The target is the nucleoid-associated protein H0X62_14225 from Bacteroidota.

Target sequence: MFGDMMGKLQEMKQKMEEIKKRLETITVEAEAGDGAITVTANGNKKIVNVNINEEIAKGDKEELEDLLLVAINRALEKAEKVNEAEMQGAASGFLPPEMGG

Starting nanobody, numbered sequentially along the chain: QVQLQESGGGLVQAGGSLRLSCAASGRTSSLVAMGWFRQAPGKEREFVAAVALNSGSTYYADSVKGRFTISRDNAKNTVFLQMNSLKPEDTAVYYCAGHSGSGAYDRPSSYSYWGKGTQVTVSS

Predicted complex (target, then binder):
Amino acid sequence: MFGDMMGKLQEMKQKMEEIKKRLETITVEAEAGDGAITVTANGNKKIVNVNINEEIAKGDKEELEDLLLVAINRALEKAEKVNEAEMQGAASGFLPPEMGG
Amino acid sequence: QVQLQESGGGLVQAGGSLRLSCAASGRTSSLVAMGWFRQAPGKEREFVAAVALNSGSTYYADSVKGRFTISRDNAKNTVFLQMNSLKPEDTAVYYCAGHSGSGAYDRPSSYSYWGKGTQVTVSS
């Protein structure tokens, strides 16, 4: 009885690690300022790339900071949706979901 | 845009080793990952390995885990695929690919840039 519960806990831990590893390989992209800033995040909600066009980079600092905030938050919202979809698919059983989205 | 050029393919005996290189040029700062795919005659292009260019994290198809190693140079412009313990079923055209947008690293549709490919032939 106790050994069965420990075995199930270990299986859950392994499954969560596999999901986290899978999420690391799924990226989402968002932009701000008509593409002046592009931000890429992964399914673990980590930012993995920021691209800033040269014109905005040489321009007004406050405009750059504002556009970065918008792009980052948009990317993280998309990453959250991917994370939630992958977690819901894993919790609902053995049907491996196609990538949501 | 980004241009990719593979090198290092050739003929090798089963059990042998080969090292592929892929040089990226152009707007390489837009890339988030680079990977290797392969295609044998009559088969679909399949994932082999990928490296996340910022973090250095590596990912492998199950069929090559433990035998192949993907790595990158310090400038992040060149990616390598070290292929050890080669088998005849590894025979294929190997393609370098660049990922700059959305999508999963193991899907060809996630990659916007492709090299012309380099032939790897493993003889028994």

All structures and binding effects here are computed, and only experiments could confirm them.

## Mutant 1: CDR2 and CDR3

N54F/Y105T/R107L is predicted to bind far more weakly than the starting design, which remains the baseline. Originally, the binder's Tyr105 forms a backbone hydrogen bond with target Thr25 and rests against Thr25 and Thr27, while Asn54 grazes target Val48. Removing Arg107 should ease repulsion from target Arg22, yet the mutant has no reliable pose.

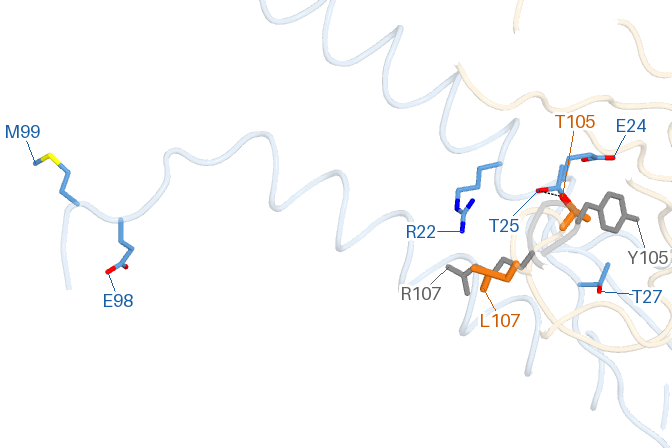
Y105T and R107L near target Arg22, Thr25 and Thr27, with old side chains gray, new ones orange and target residues blue. Each close-up shows one of several predicted models, with close polar atoms joined by dashes; the discussion ignores those that don't recur across predictions.

## Mutant 2: CDR1

With S30G, predicted affinity rises, and the mutation is kept. Serine and glycine both only brush target Asn49, but the binder's Val32 gains contact with target Val48. Glycine's flexibility may let CDR1 settle against this hydrophobic side chain.

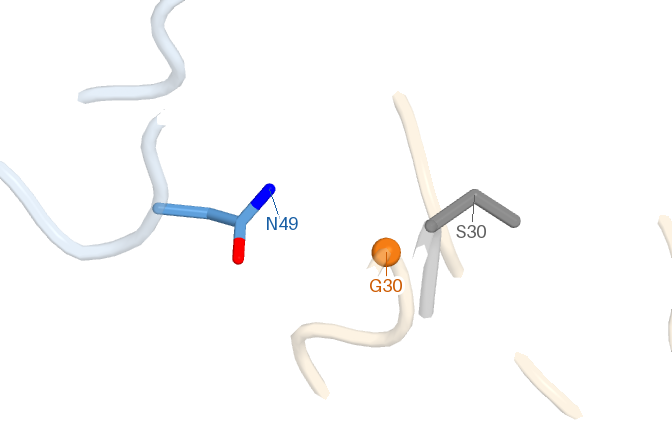
S30G beside target Asn49.

## Mutant 3: charge and bulk

N54D/A104T ranks higher and becomes the baseline. Two marginal positions now engage the target: Asp54 forms a salt bridge with Lys46 and lies against Val48, while Thr104 packs against Ile26. The binder's Ser29 also gains a backbone hydrogen bond to target Asn49. These gains apparently outweigh placing Asp54 near the target's acidic Glu24.

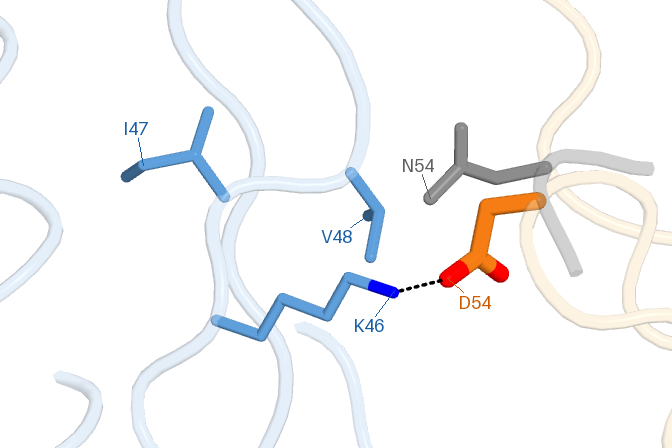
N54D with target Lys46, Ile47 and Val48.

## Mutant 4: two tyrosines and a glycine

Y59L/G103R/Y105M ranks far lower, with no dependable pose. In the baseline, Tyr59 hydrogen-bonds to target Glu24, which leucine's side chain cannot do, and Tyr105 covers target Thr25 and Thr27. The backbone of Gly103 bonds to both the backbone and side chain of target Thr27. Any of the mutations could be responsible.

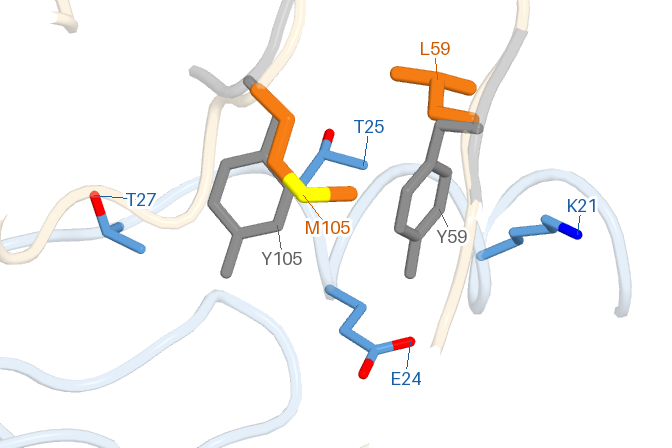
Y59L and Y105M, overlaid on the baseline pose, near target Lys21, Glu24, Thr25 and Thr27.

## Mutant 5: position 103

G103V alone makes predicted affinity fall sharply, and no convincing complex forms. Valine can still make backbone hydrogen bonds, so the likely problem is shape: its branched side chain may prevent the close approach to target Thr27, or disfavor the loop conformation that glycine allows.

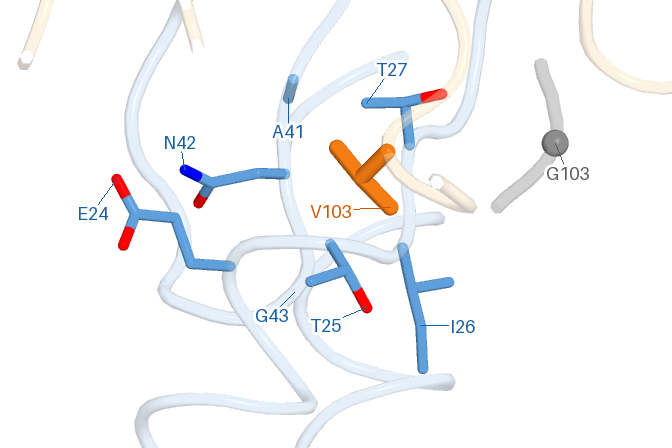
G103V, overlaid on the baseline pose, near target Thr25, Ile26 and Thr27.

## Mutant 6: two serines

S57D/S102R is predicted to bind much more weakly and has no well-defined pose. Ser57 had hydrogen-bonded to target Glu24, and Ser102 to the backbone of target Glu29. Aspartate would set one negative charge against another, while arginine may be too large beside the target strand.

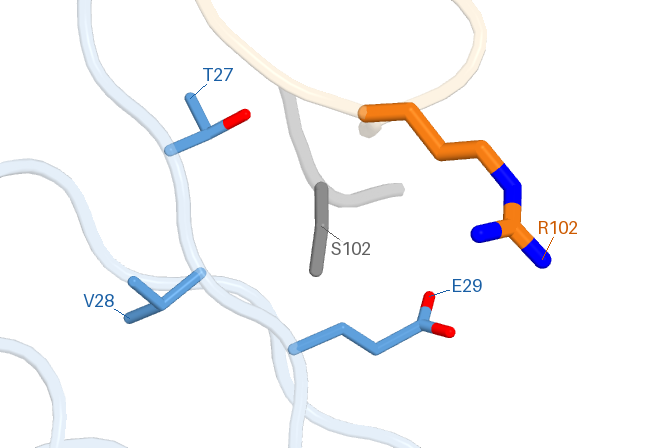
S102R, overlaid on the baseline pose, beside target Thr27, Val28 and Glu29.

## Mutant 7: all three loops

For G30S/T58P/G101T, predicted affinity falls steeply, and the pose is unreliable. Gly101 had bonded through its backbone to target Thr27, an arrangement threonine could distort. However, the mutant also undoes the favorable S30G and alters Thr58, which only skims target Lys21, so the cause remains open.

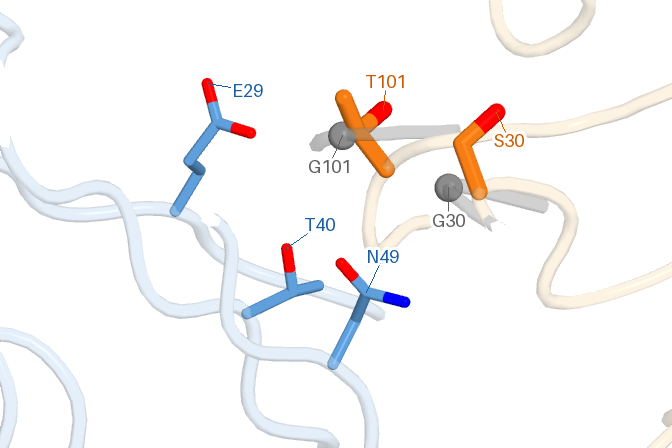
G101T and G30S, overlaid on the baseline pose, near target Glu29, Thr40 and Asn49.

## Mutant 8: positions 52, 103 and 104

A52L/G103L/T104P ranks far below the baseline and cannot be placed with confidence. Leucine adds bulk at Ala52, near target Glu24, and at Gly103, where valine was already disruptive. Proline constrains the neighboring backbone, where Thr104 had rested on target Ile26.

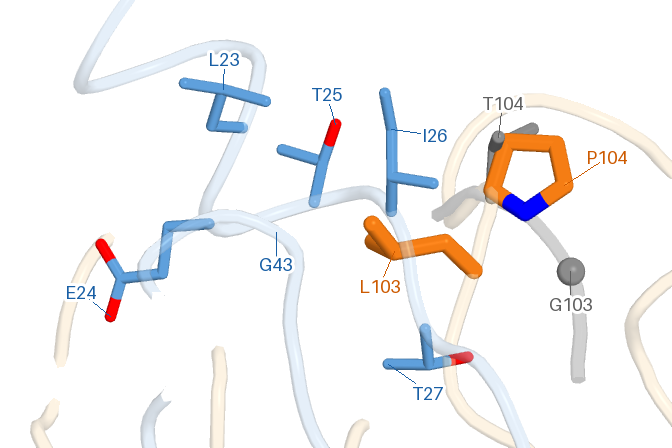
G103L and T104P, overlaid on the baseline pose, near target Thr25, Ile26 and Thr27.

## Mutant 9: larger side chains

Y59R/S102R/G103Y is predicted to bind far more weakly, again without a credible pose. Arg59 could in principle pair with target Glu24, but large residues at 102 and 103 probably obstruct the backbone contacts with target Thr27 and Glu29.

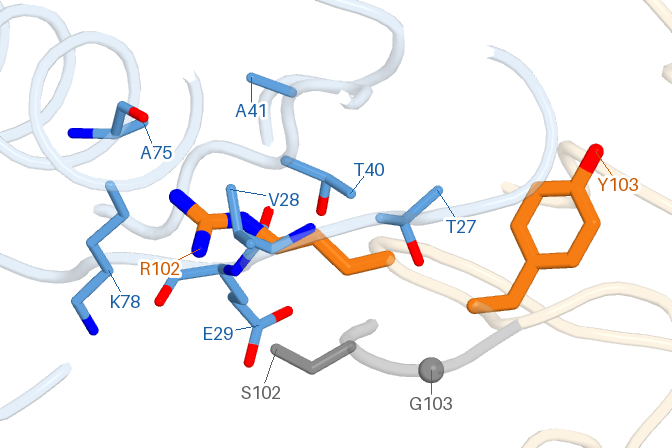
S102R and G103Y, overlaid on the baseline pose, near target Thr27, Val28 and Glu29.

## Mutant 10: acidic residues

D54E/Y59E/D106Y ranks lower. Glu54 still meets target Val48 but loses the salt bridge to Lys46, perhaps because it is longer. Glu59 retains only contact with target Thr25, and neither it nor Ser57 hydrogen-bonds to target Glu24. Tyr106 scarcely reaches target Thr25, and new contacts from Ser102 and Tyr105 evidently do not compensate.

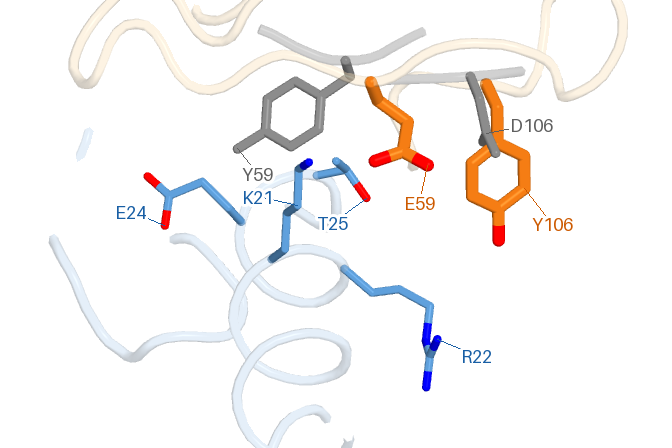
Y59E and D106Y near target Lys21, Arg22, Glu24 and Thr25.

## Mutant 11: rings in CDR3

S102Y/G103H brings a large fall in predicted affinity and leaves no trustworthy pose. Rings replace the small residues that hydrogen-bond to target Glu29 and Thr27, again suggesting limited room along this strand.

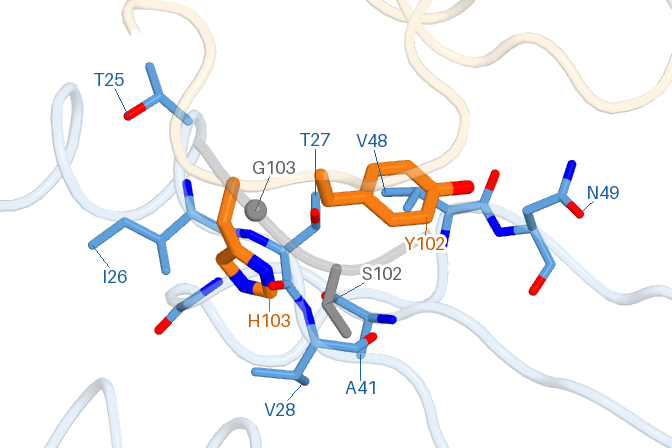
G103H and S102Y, overlaid on the baseline pose, near target Ile26, Thr27 and Val28.

## Mutant 12: prolines and an alanine

T58P/S102A/Y105P is predicted to bind more tightly and becomes the baseline. The pose shifts: Ala102 trades the hydrogen bond to target Glu29 for contact with Val28, and Pro105 gives up the backbone bond to target Thr25 while nestling against Thr25 and Ile26. Pro58 stays at the margin, near target Lys21.

The binder's Ser29, Ser57 and Tyr59 also lose hydrogen bonds, but Val32 now meets target Thr27, and Ala52 and Ser57 meet target Glu24. Closer packing and stiffer loops may offset the lost bonds.

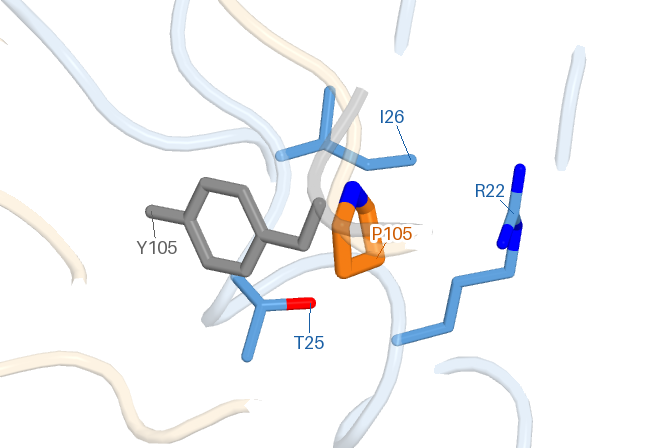
Y105P near target Arg22, Thr25 and Ile26, with the old binder overlaid on the new pose.

## Mutant 13: along CDR3

With S100K/G103V/T104M, predicted affinity falls sharply. The binder shifts, and Val103 loses glycine's bonds to target Thr27. Met104 leaves target Ile26 and merely grazes the target's C-terminal glycines, Lys100 finds no stable partner, and framework Lys65 loses a salt bridge to target Glu18. Given mutant 5, valine is the likeliest cause.

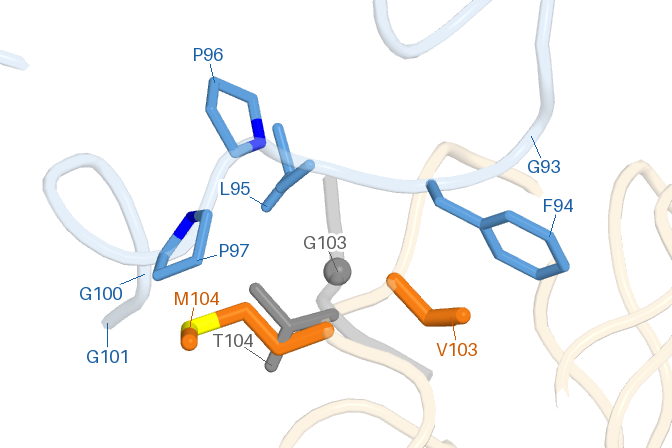
G103V and T104M near target Phe94, Leu95, Gly100 and Gly101, with the old binder overlaid on the new pose.

## Mutant 14: moving the proline

A102S/T104P/P105Y ranks far lower. The pose shifts and Tyr105 recovers its backbone bond to target Thr25, but Ser102 only packs against target Val28, and Pro104 hardly touches target Ile26. Ala52 and Ser57 also lose their packing against target Glu24. Proline may suit position 105 better than 104, although neither change is tested alone.

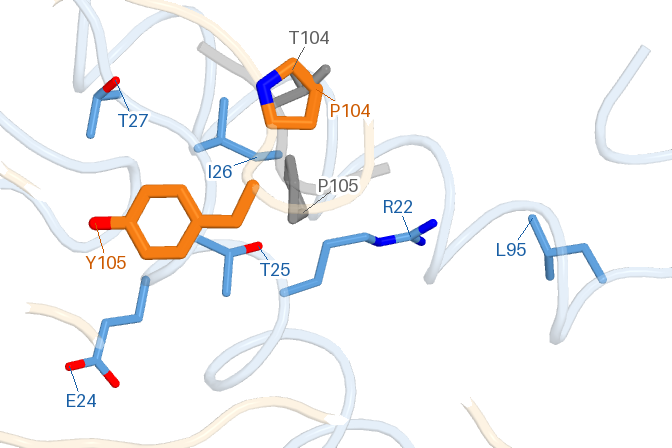
P105Y and T104P near target Thr25, Ile26 and Thr27.

## Mutant 15: position 32

V32L is predicted to bind much more weakly. Valine contacts both Thr27 and Val48 of the target, whereas leucine keeps only Thr27. Although His99 gains a hydrogen bond to target Thr27 and Pro105 reaches target Arg22, the result suggests that valine's compact shape matters more than added hydrophobic bulk.

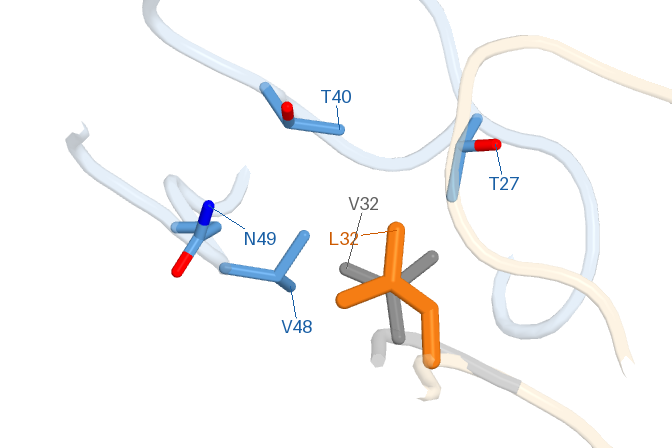
V32L among target Thr27, Thr40, Val48 and Asn49.

## Mutant 16: positions 100, 104 and 107

S100K/T104M/R107E ranks higher and is carried forward. Met104 rests on target Ile26, as threonine did, and positions 100 and 107 have no persistent target contact before or after, so the contacts do not explain the gain. Mutant 13 shares S100K/T104M, which further implicates Val103 in that earlier loss.

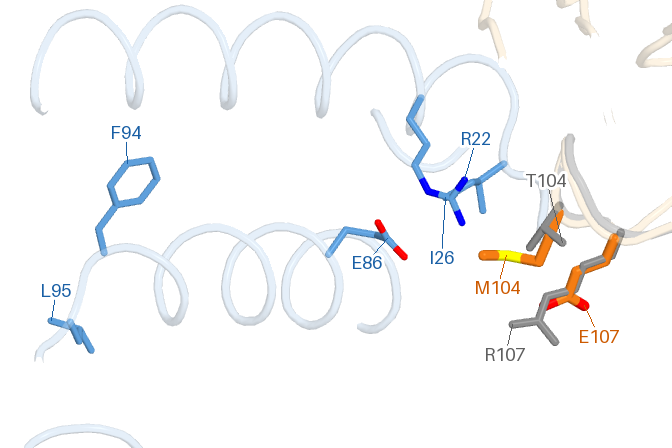
T104M and R107E near target Arg22, Ile26, Glu86 and Phe94.

## What the predictions favor

Mutant 16 is the best design overall. It has a confidently modelled interface and ranks far above the start, carrying S30G/N54D/T58P/S100K/S102A/A104M/Y105P/R107E.

Final sequence: QVQLQESGGGLVQAGGSLRLSCAASGRTSGLVAMGWFRQAPGKEREFVAAVALDSGSPYYADSVKGRFTISRDNAKNTVFLQMNSLKPEDTAVYYCAGHKGAGMPDEPSSYSYWGKGTQVTVSS

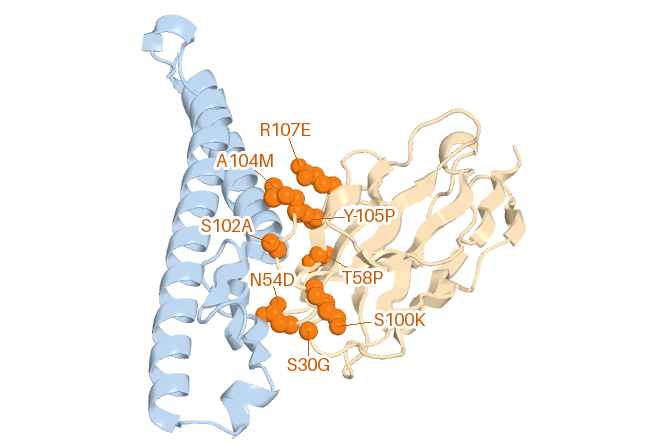
The final complex, with the target pale blue, the binder pale orange and side chains that differ from the start as orange spheres.

The predictions favor a CDR3 that lies close along target residues Thr25 to Val28. Gly101 and Gly103 hold Thr27 through their backbones, a small residue such as Ala102 meets Val28, threonine or methionine at 104 covers Ile26, and Pro105 fits against Thr25 and Ile26. In CDR1, they favor a flexible Gly30 and a compact Val32 against target Thr27 and Val48.

Around this core, the modelled binder complements the target's charges: Asp54 pairs with Lys46, Asp106 with Arg22, and Lys65 with Glu18. The binder's Ser55 hydrogen-bonds to Glu24 and its Tyr59 to Arg22, while Ala52 and Ser57 sit against Glu24.

The clearest things to avoid are leucine at 32 and a side chain at 103, where every mutant tried ranks far lower. Bulk at 101 or 102, proline at 104, acidic residues at 57 or 59 and glutamate at 54 also appear unfavorable, though that evidence comes only from combined mutations.